# Redesigning a nanobody against a glutaredoxin family protein

Target, a glutaredoxin family protein from Pseudomonadota: MTTQLTVYTRRGCHLCNEMVQALERLRPELGFQLQDVDIDSDSELRSRYDTRVPVLAAGEVEICYYFLEEARLRAHLGASG

Starting nanobody: QVQLQESGGGLVQPGGSLRLSCAASGRIPSNAYYSWFRQAPGKEREFVAVARWLGGSTFYADSVQGRFTVSRDDAKNTVYLQMNSLKPEDTAVYYCAIDFPPPGRLGDRYWGQGTQVTVSA

Predicted starting complex, target first:
Amino acid sequence: MTTQLTVYTRRGCHLCNEMVQALERLRPELGFQLQDVDIDSDSELRSRYDTRVPVLAAGEVEICYYFLEEARLRAHLGASG
Amino acid sequence: QVQLQESGGGLVQPGGSLRLSCAASGRIPSNAYYSWFRQAPGKEREFVAVARWLGGSTFYADSVQGRFTVSRDDAKNTVYLQMNSLKPEDTAVYYCAIDFPPPGRLGDRYWGQGTQVTVSA
């Protein structure tokens, strides 16, 4: 089973880049798929996530924001598996 | 509910230092995040720094990296922003925020009302 994860980001967000890079390093081990979504491309996303990026989510469930919380990600993926 | 009150702003000469405080009322979960933003006249609110409430993880905007430091005092339920080597470009109203961790959609976020920092000769 392959879990789809979304990371909500913004252009020029260095913290966002760090989270995406950390997720890509974990992908070979954990096997999830990752979609990067720019919050400024959608007014509802901008309203929801402005000043609070990056956000890691699986569907409607936000796993963590700002920093990758690896333990939470692993717990989410283990619960799915 | 959490209420936040910033203090410690003021007028300072370039190269000077200030320490901002953000006193929180109410319960802060150990896995919350605290952050600082600033807003200069006519500009959008700009990210300054974020840290985990518990643990050592911090992140700073490039413009303040190496000059600003965040910290907190558990006993006083207070977060701090130590600002060193201040520049005129740091002039702004500074806001603190506390983000509660998500379960569900998005955790609660609370903002302070802001404190003015002015850096000029």

The site centres on the target's Y65, Y66 and F67, followed by L68 and E69. Around them lie the loop residues T51 and R52, a strand carrying E62, and a helix presenting H14, L15 and E18. Numbering is sequential along each chain, with no antibody scheme applied, and both partners start with an R52.

All structures and binding effects here are computational predictions, with no experimental measurements behind them. Each round adds substitutions to the best binder so far, called the reference.

## Round 1

The D99→F + D108→N variant is predicted to bind far less tightly than the starting reference, and has no reliable pose. In CDR3, D99 forms a salt bridge with target R52 and rests against target Y65, while D108 only grazes target R52. Removing both acids beside an arginine plausibly costs electrostatic attraction, though their shares cannot be separated.

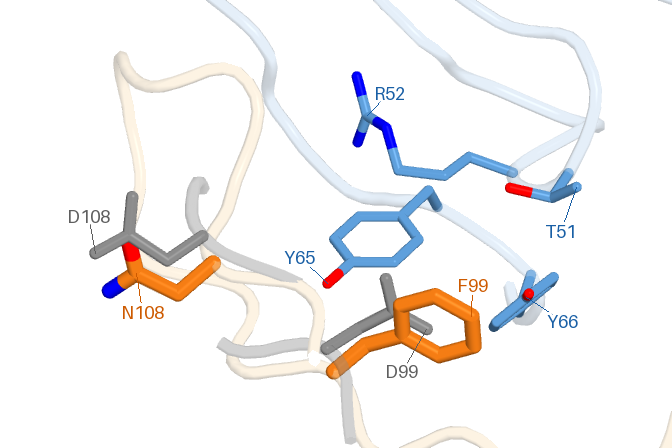
D99→F + D108→N near target T51, R52, Y65 and Y66, with old side chains gray, new ones orange and target residues blue. Only one of the repeated predictions is pictured each time, with dashes for its possible hydrogen bonds; some don't hold up in repeat predictions, and the text doesn't count them.

## Round 2

For R52→W + P101→Q + R105→G, the call is much weaker predicted binding, with no dependable placement. The binder's R52, in CDR2, lies against target F67, hydrogen bonds to the L68 backbone and pairs with E69. Tryptophan is bulky and cannot keep that charge pair. P101 and R105 make only glancing contact, but replacing them could alter how CDR3 folds.

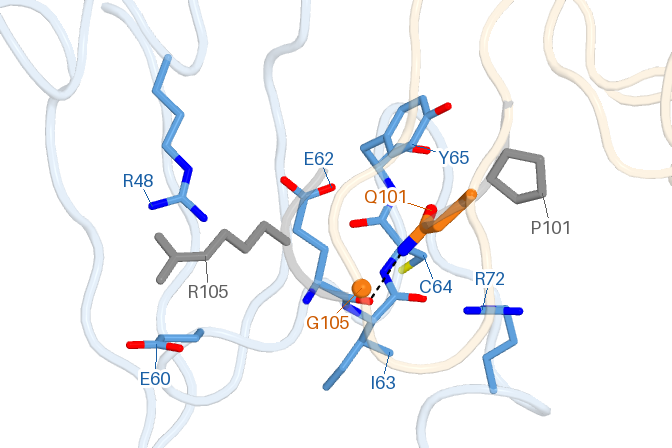
P101→Q + R105→G, shown with target E62, Y65, R72 and their neighbours.

## Round 3

On this prediction, D99→E + R109→Y makes binding far weaker, and the pose is uncertain. Glutamate keeps the charge at binder position 99 but adds length. R109, in CDR3, hydrogen bonds to target T51, both side chain and backbone, and to Y66. Tyrosine removes a positive charge near target R52, but its rigid ring may be unable to reproduce those bonds.

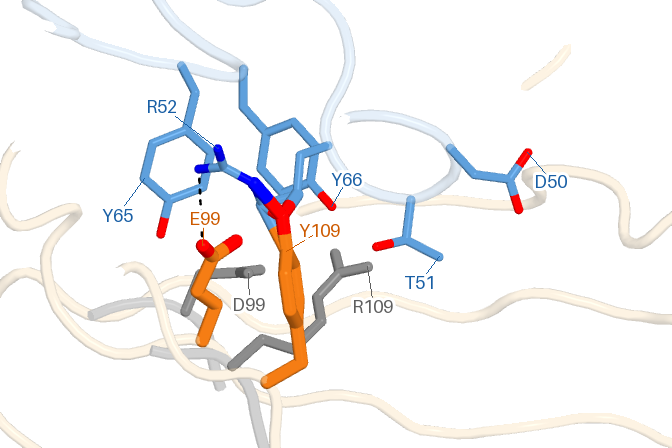
D99→E + R109→Y beside target D50, T51, R52, Y65 and Y66.

## Round 4

With P101→R + P103→G, the binder is expected to hold the target more firmly, so this becomes the reference. Position 101 goes from brushing target Y65 and R72 to having no stable contact. G103 lightly meets target E62, I63, Y65 and R72, where the proline made no lasting contact.

Binder L106 and G107 lose backbone hydrogen bonds to target E62 and R52, respectively, so the contacts do not explain the gain. Removing two prolines may let CDR3 settle more comfortably.

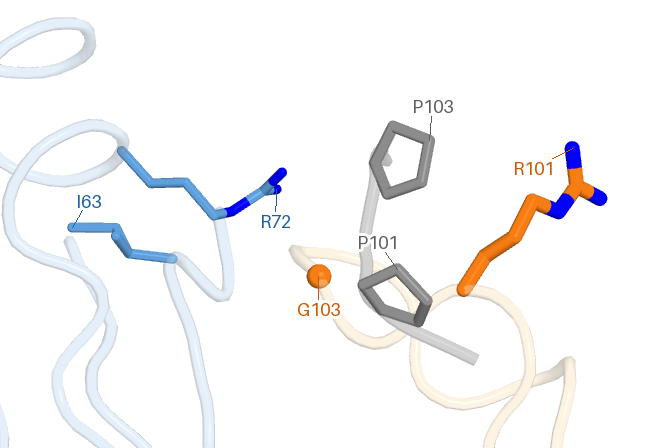
P101→R + P103→G near target I63 and R72, with the old binder overlaid on the new pose.

## Round 5

The modelled complex with S57→R + R109→Q is less tight than the reference. In CDR2, R57 keeps serine's contact with target F67 and adds a hydrogen bond to the L68 backbone, but the binder's R52 loses its packing on F67. The two arginines may be competing for one patch. Q109 keeps both bonds to target T51 and leans on target R52, giving up Y66.

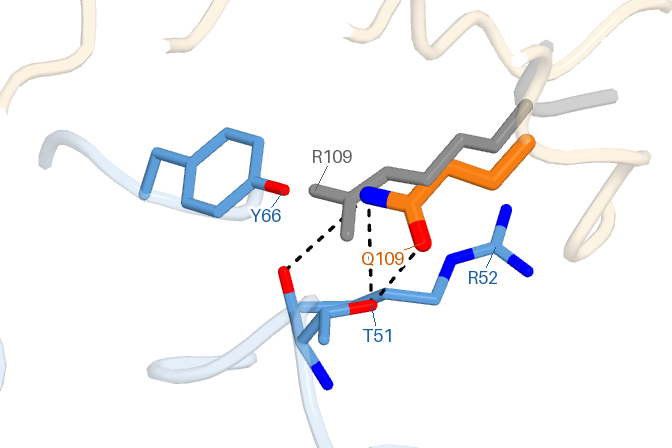
R109→Q among target T51, R52 and Y66, with the old binder superimposed on the new pose.

## Round 6

The computed verdict on S35→Y + L106→N is a large loss of binding, with no trustworthy pose. S35, in CDR1, sits at the edge of target Y66 and may lack room for a ring. L106 only skims target R52 and E62 in this reference, but it packs against target Y49 and Y65 in the starting design, a setting that should suit leucine better than polar asparagine.

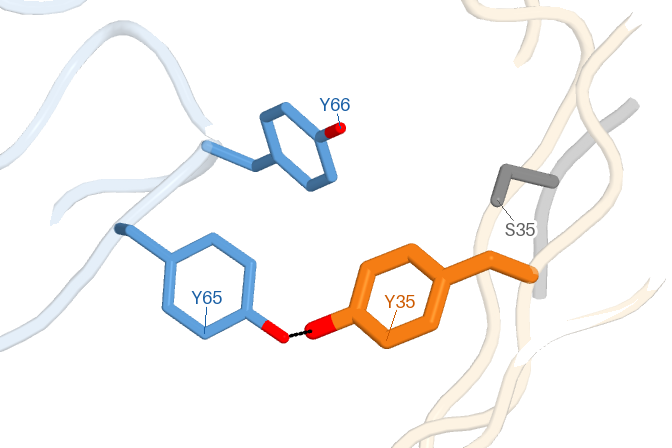
S35→Y next to target Y65 and Y66.

## Round 7

G55→R + S57→R + R109→Q is predicted to make binding weaker. Binder position 55 has no stable target contact before or after. R57 now pairs with target E18 while touching F67, and Q109 keeps one hydrogen bond to target T51 but loses Y66. As in round 5, binder R52 comes off target F67 and binder P102 comes off Y65. The new salt bridges, including binder D99 with target R52, apparently do not compensate.

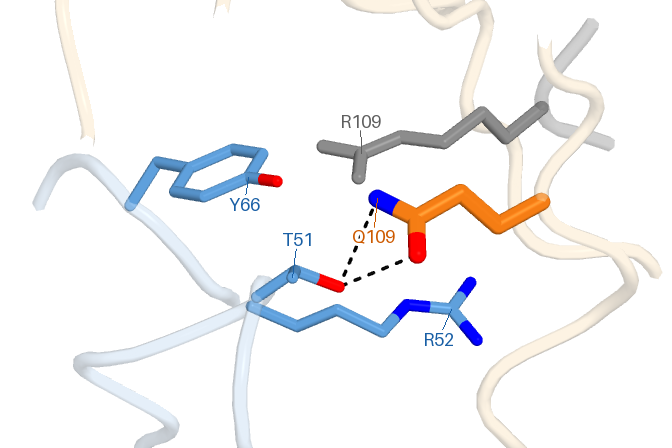
R109→Q with target T51, R52 and Y66.

## Round 8

With Y33→L + R52→Y + D99→I, the predicted hold is much looser and no convincing pose emerges. Y33, in CDR1, spans target Y65, Y66 and F67 and hydrogen bonds to the Y65 backbone and E69. Leucine offers neither a ring nor a hydroxyl. The other substitutions remove binder R52's salt bridge to target E69 and D99's hydrogen bond to target Y65, so blame cannot be assigned to one position.

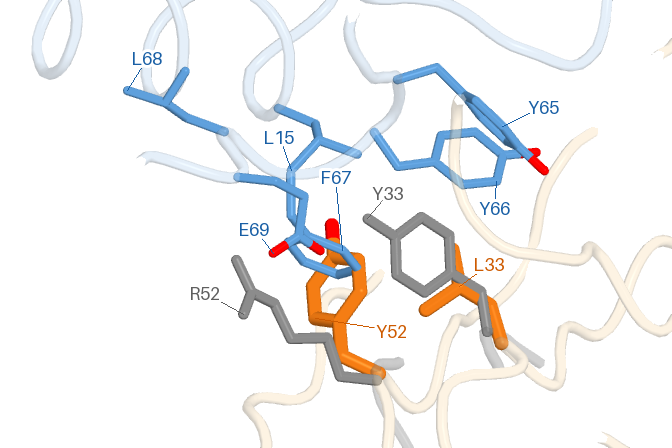
Y33→L + R52→Y near target L15 and Y65 through E69, with the variant overlaid on the earlier design's pose.

## Round 9

The G104→P + R105→K variant is predicted to bind about as tightly as the reference, which stays in place. Like the glycine before it, P104 only brushes target E62 and R72, now along with I63. K105 gains faint contact with target R52, E62 and Y65. This part of CDR3 seems peripheral enough to tolerate both changes.

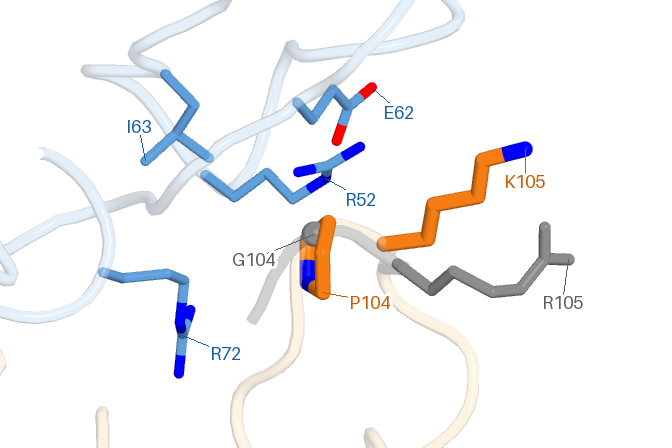
G104→P + R105→K beside target R52, E62, I63 and R72.

## Round 10

For R52→N + R109→Q, predicted binding is weakened. The short asparagine gives up all of the arginine's contacts with target F67, L68 and E69. Q109 bonds to target T51 and packs against target R52, which regains its salt bridge with binder D99, perhaps because a competing positive charge is gone. However, binder Y33 and D99 both lose their hydrogen bonds to target Y65.

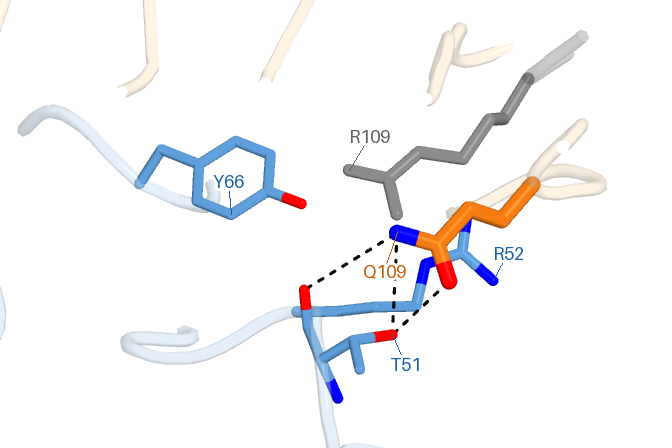
R109→Q in the vicinity of target T51, R52 and Y66.

## Round 11

By the prediction, R52→S + P102→T + G104→L makes binding weaker, and the pose shifts. Binder S52 still touches target F67 but loses the links to L68 and E69. T102 drops proline's packing against target Y65. L104 gains a hydrogen bond to target E62, but it runs between backbones and says little in favor of leucine itself.

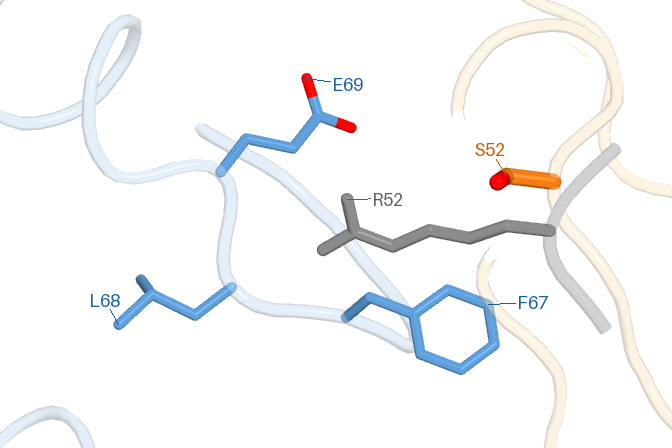
R52→S facing target F67, L68 and E69.

## Round 12

With G103→F + R109→S, the binder is expected to grip far less firmly, and its placement is unreliable. G103 lies close to target E62, I63, Y65 and R72, where a phenyl ring could crowd the loop. Serine at binder position 109 is probably too short to bridge target T51 and Y66 as arginine does. Either change could be responsible.

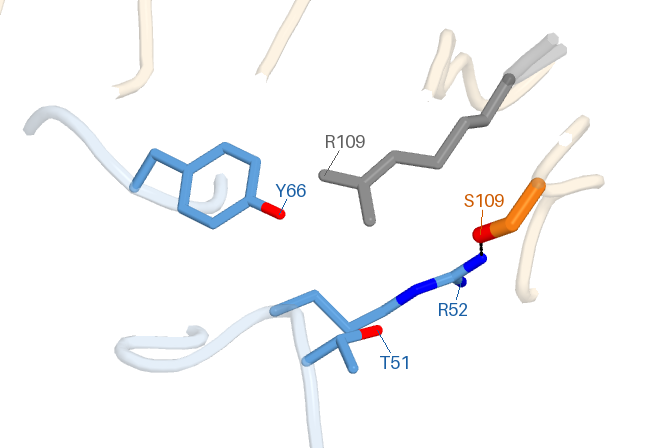
R109→S alongside target T51, R52 and Y66.

## Round 13

The F59→L + R109→Y complex is computed to be much less tight than the reference, with no credible pose. F59, in CDR2, covers H14, L15 and E18 on the target helix, and leucine offers a smaller surface. Because R109→Y also appears in the large loss of round 3, this is no clean test of F59.

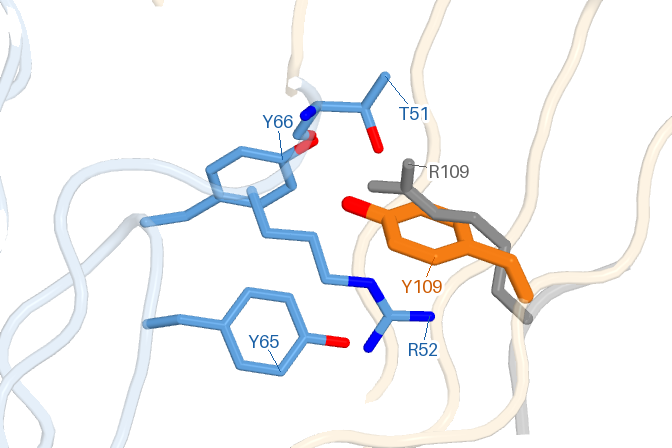
R109→Y near target T51, R52, Y65 and Y66, with the variant superimposed on the earlier design's pose.

## Round 14

The call for P29→T + R52→N + R109→Q is improved predicted binding, and all three substitutions enter the reference. Binder N52 again leaves the target, and Q109 bonds to target T51 and rests on target R52. Binder D99 pairs with that arginine, while F59 gains packing on target F67 and R101 on target Y65.

Only P29→T separates this variant from round 10, so it makes the difference in this background. Yet this CDR1 position has no stable target contact as either residue. The hydrogen bonds from binder Y33 and D99 to target Y65 survive this time, suggesting an indirect effect through loop shape.

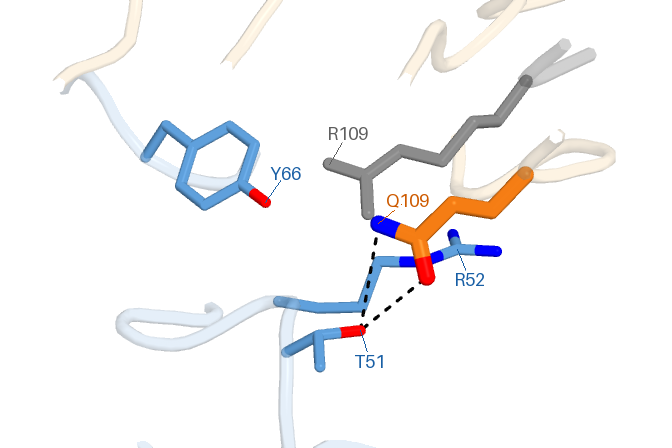
R109→Q set against target T51, R52 and Y66.

## Round 15

S57→R + P102→R is predicted to make binding stronger, and the variant becomes the reference. R57 keeps the contact with target F67 and adds a hydrogen bond to the L68 backbone. Binder position 102 has no stable contact either way. Elsewhere, binder L106 gains packing on target V55, and Y33 loses its bond to target E69.

Unlike in rounds 5 and 7, the binder no longer has an arginine at 52, so R57 may be filling a vacated role. A contribution from R102 cannot be excluded.

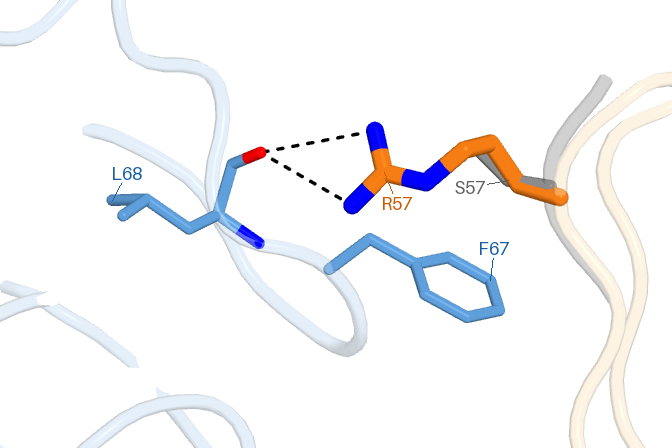
S57→R beside target F67 and L68.

## Round 16

With R57→Y + G107→D, the modelled hold is far less firm. Y57 still packs on target F67 but loses the bond to the L68 backbone. Binder G107 has a backbone hydrogen bond to target R52, whereas D107 only grazes that residue despite its complementary charge. Glycine may permit a backbone shape that aspartate disfavors, though the two effects are not separated.

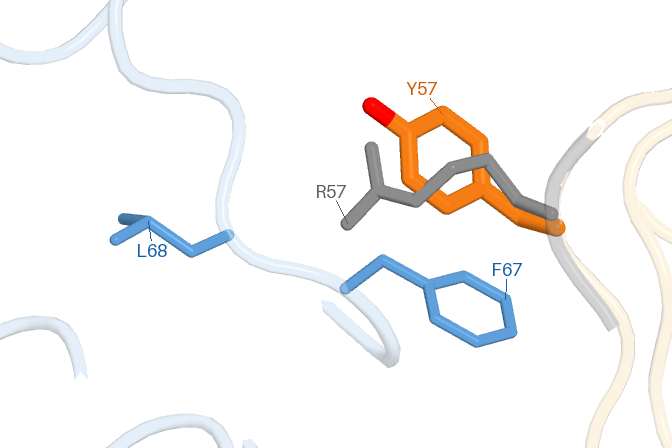
R57→Y next to target F67 and L68.

## Round 17

The R57→S + R101→L variant is expected to bind less tightly than the reference. Both replacements preserve packing, S57 on target F67 and L101 on target Y65. What disappears is polar: R57's bond to the target L68 backbone and R101's salt bridge with target E69. Binder Y33 regains its bond to E69, which is apparently not enough.

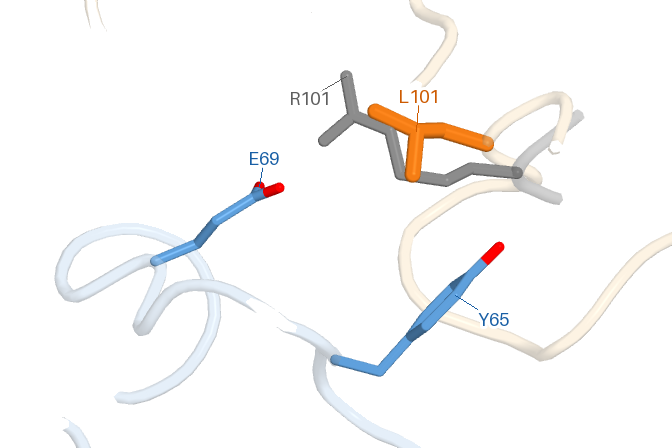
R101→L with target Y65 and E69.

## Round 18

For Y33→Q + R57→S, predicted binding is greatly weakened and the pose is unresolved. Glutamine can hydrogen bond, but it cannot match tyrosine's flat surface against target Y65, Y66 and F67. R57→S removes the group that bonds to the target L68 backbone. Since round 17 retains a pose with S57, losing Y33 is the likelier cause.

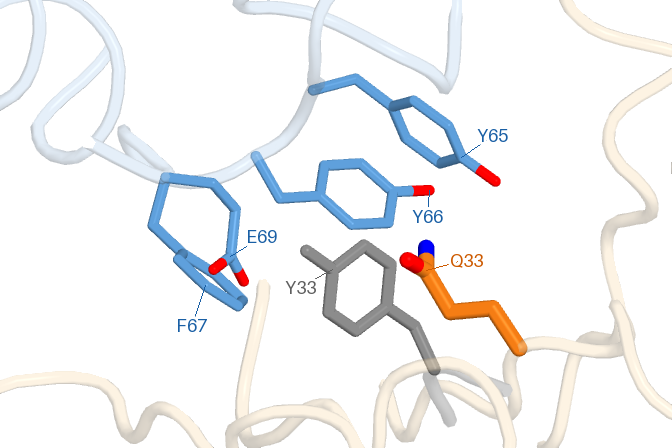
Y33→Q opposite target Y65, Y66, F67 and E69.

## What the predictions favor

The best design is the round 15 reference, predicted to bind far better than the start, with a confidently modelled interface. It carries P29→T + R52→N + S57→R + P101→R + P102→R + P103→G + R109→Q.

Final nanobody: QVQLQESGGGLVQPGGSLRLSCAASGRITSNAYYSWFRQAPGKEREFVAVANWLGGRTFYADSVQGRFTVSRDDAKNTVYLQMNSLKPEDTAVYYCAIDFRRGGRLGDQYWGQGTQVTVSA

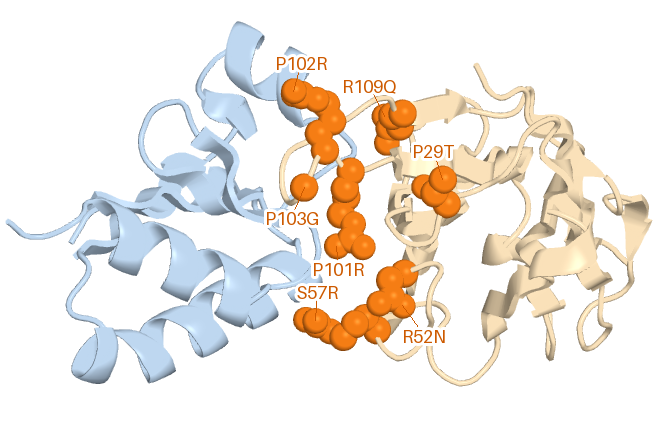
The final complex, with the target pale blue, the binder pale orange and side chains that differ from the start as orange spheres.

The predictions favor aromatic and hydrophobic cover for target Y65, Y66 and F67, supplied by binder Y33, V50 and F59, with F59 also reaching the H14 helix. Binder L106 packs among target Y49, R52, V55, E62 and Y65. Framework F37 and W111 rest on target T51, though neither is varied here.

Around that core, the target appears to want matched polar partners: binder D99 and a neutral Q109 at target R52 and T51, R57 at the L68 backbone, and R101 at E69. Glycines at binder 103 and 107 make backbone bonds to target R72 and R52.

The changes to avoid are replacing binder Y33 or D99, putting tyrosine or serine at 109, enlarging 35, 103 or 107, making 106 polar, and keeping arginines at both 52 and 57. Each is tested only alongside other substitutions, so these cautions are inferences. Loop residues away from the target deserve attention too, since one can reverse a predicted outcome.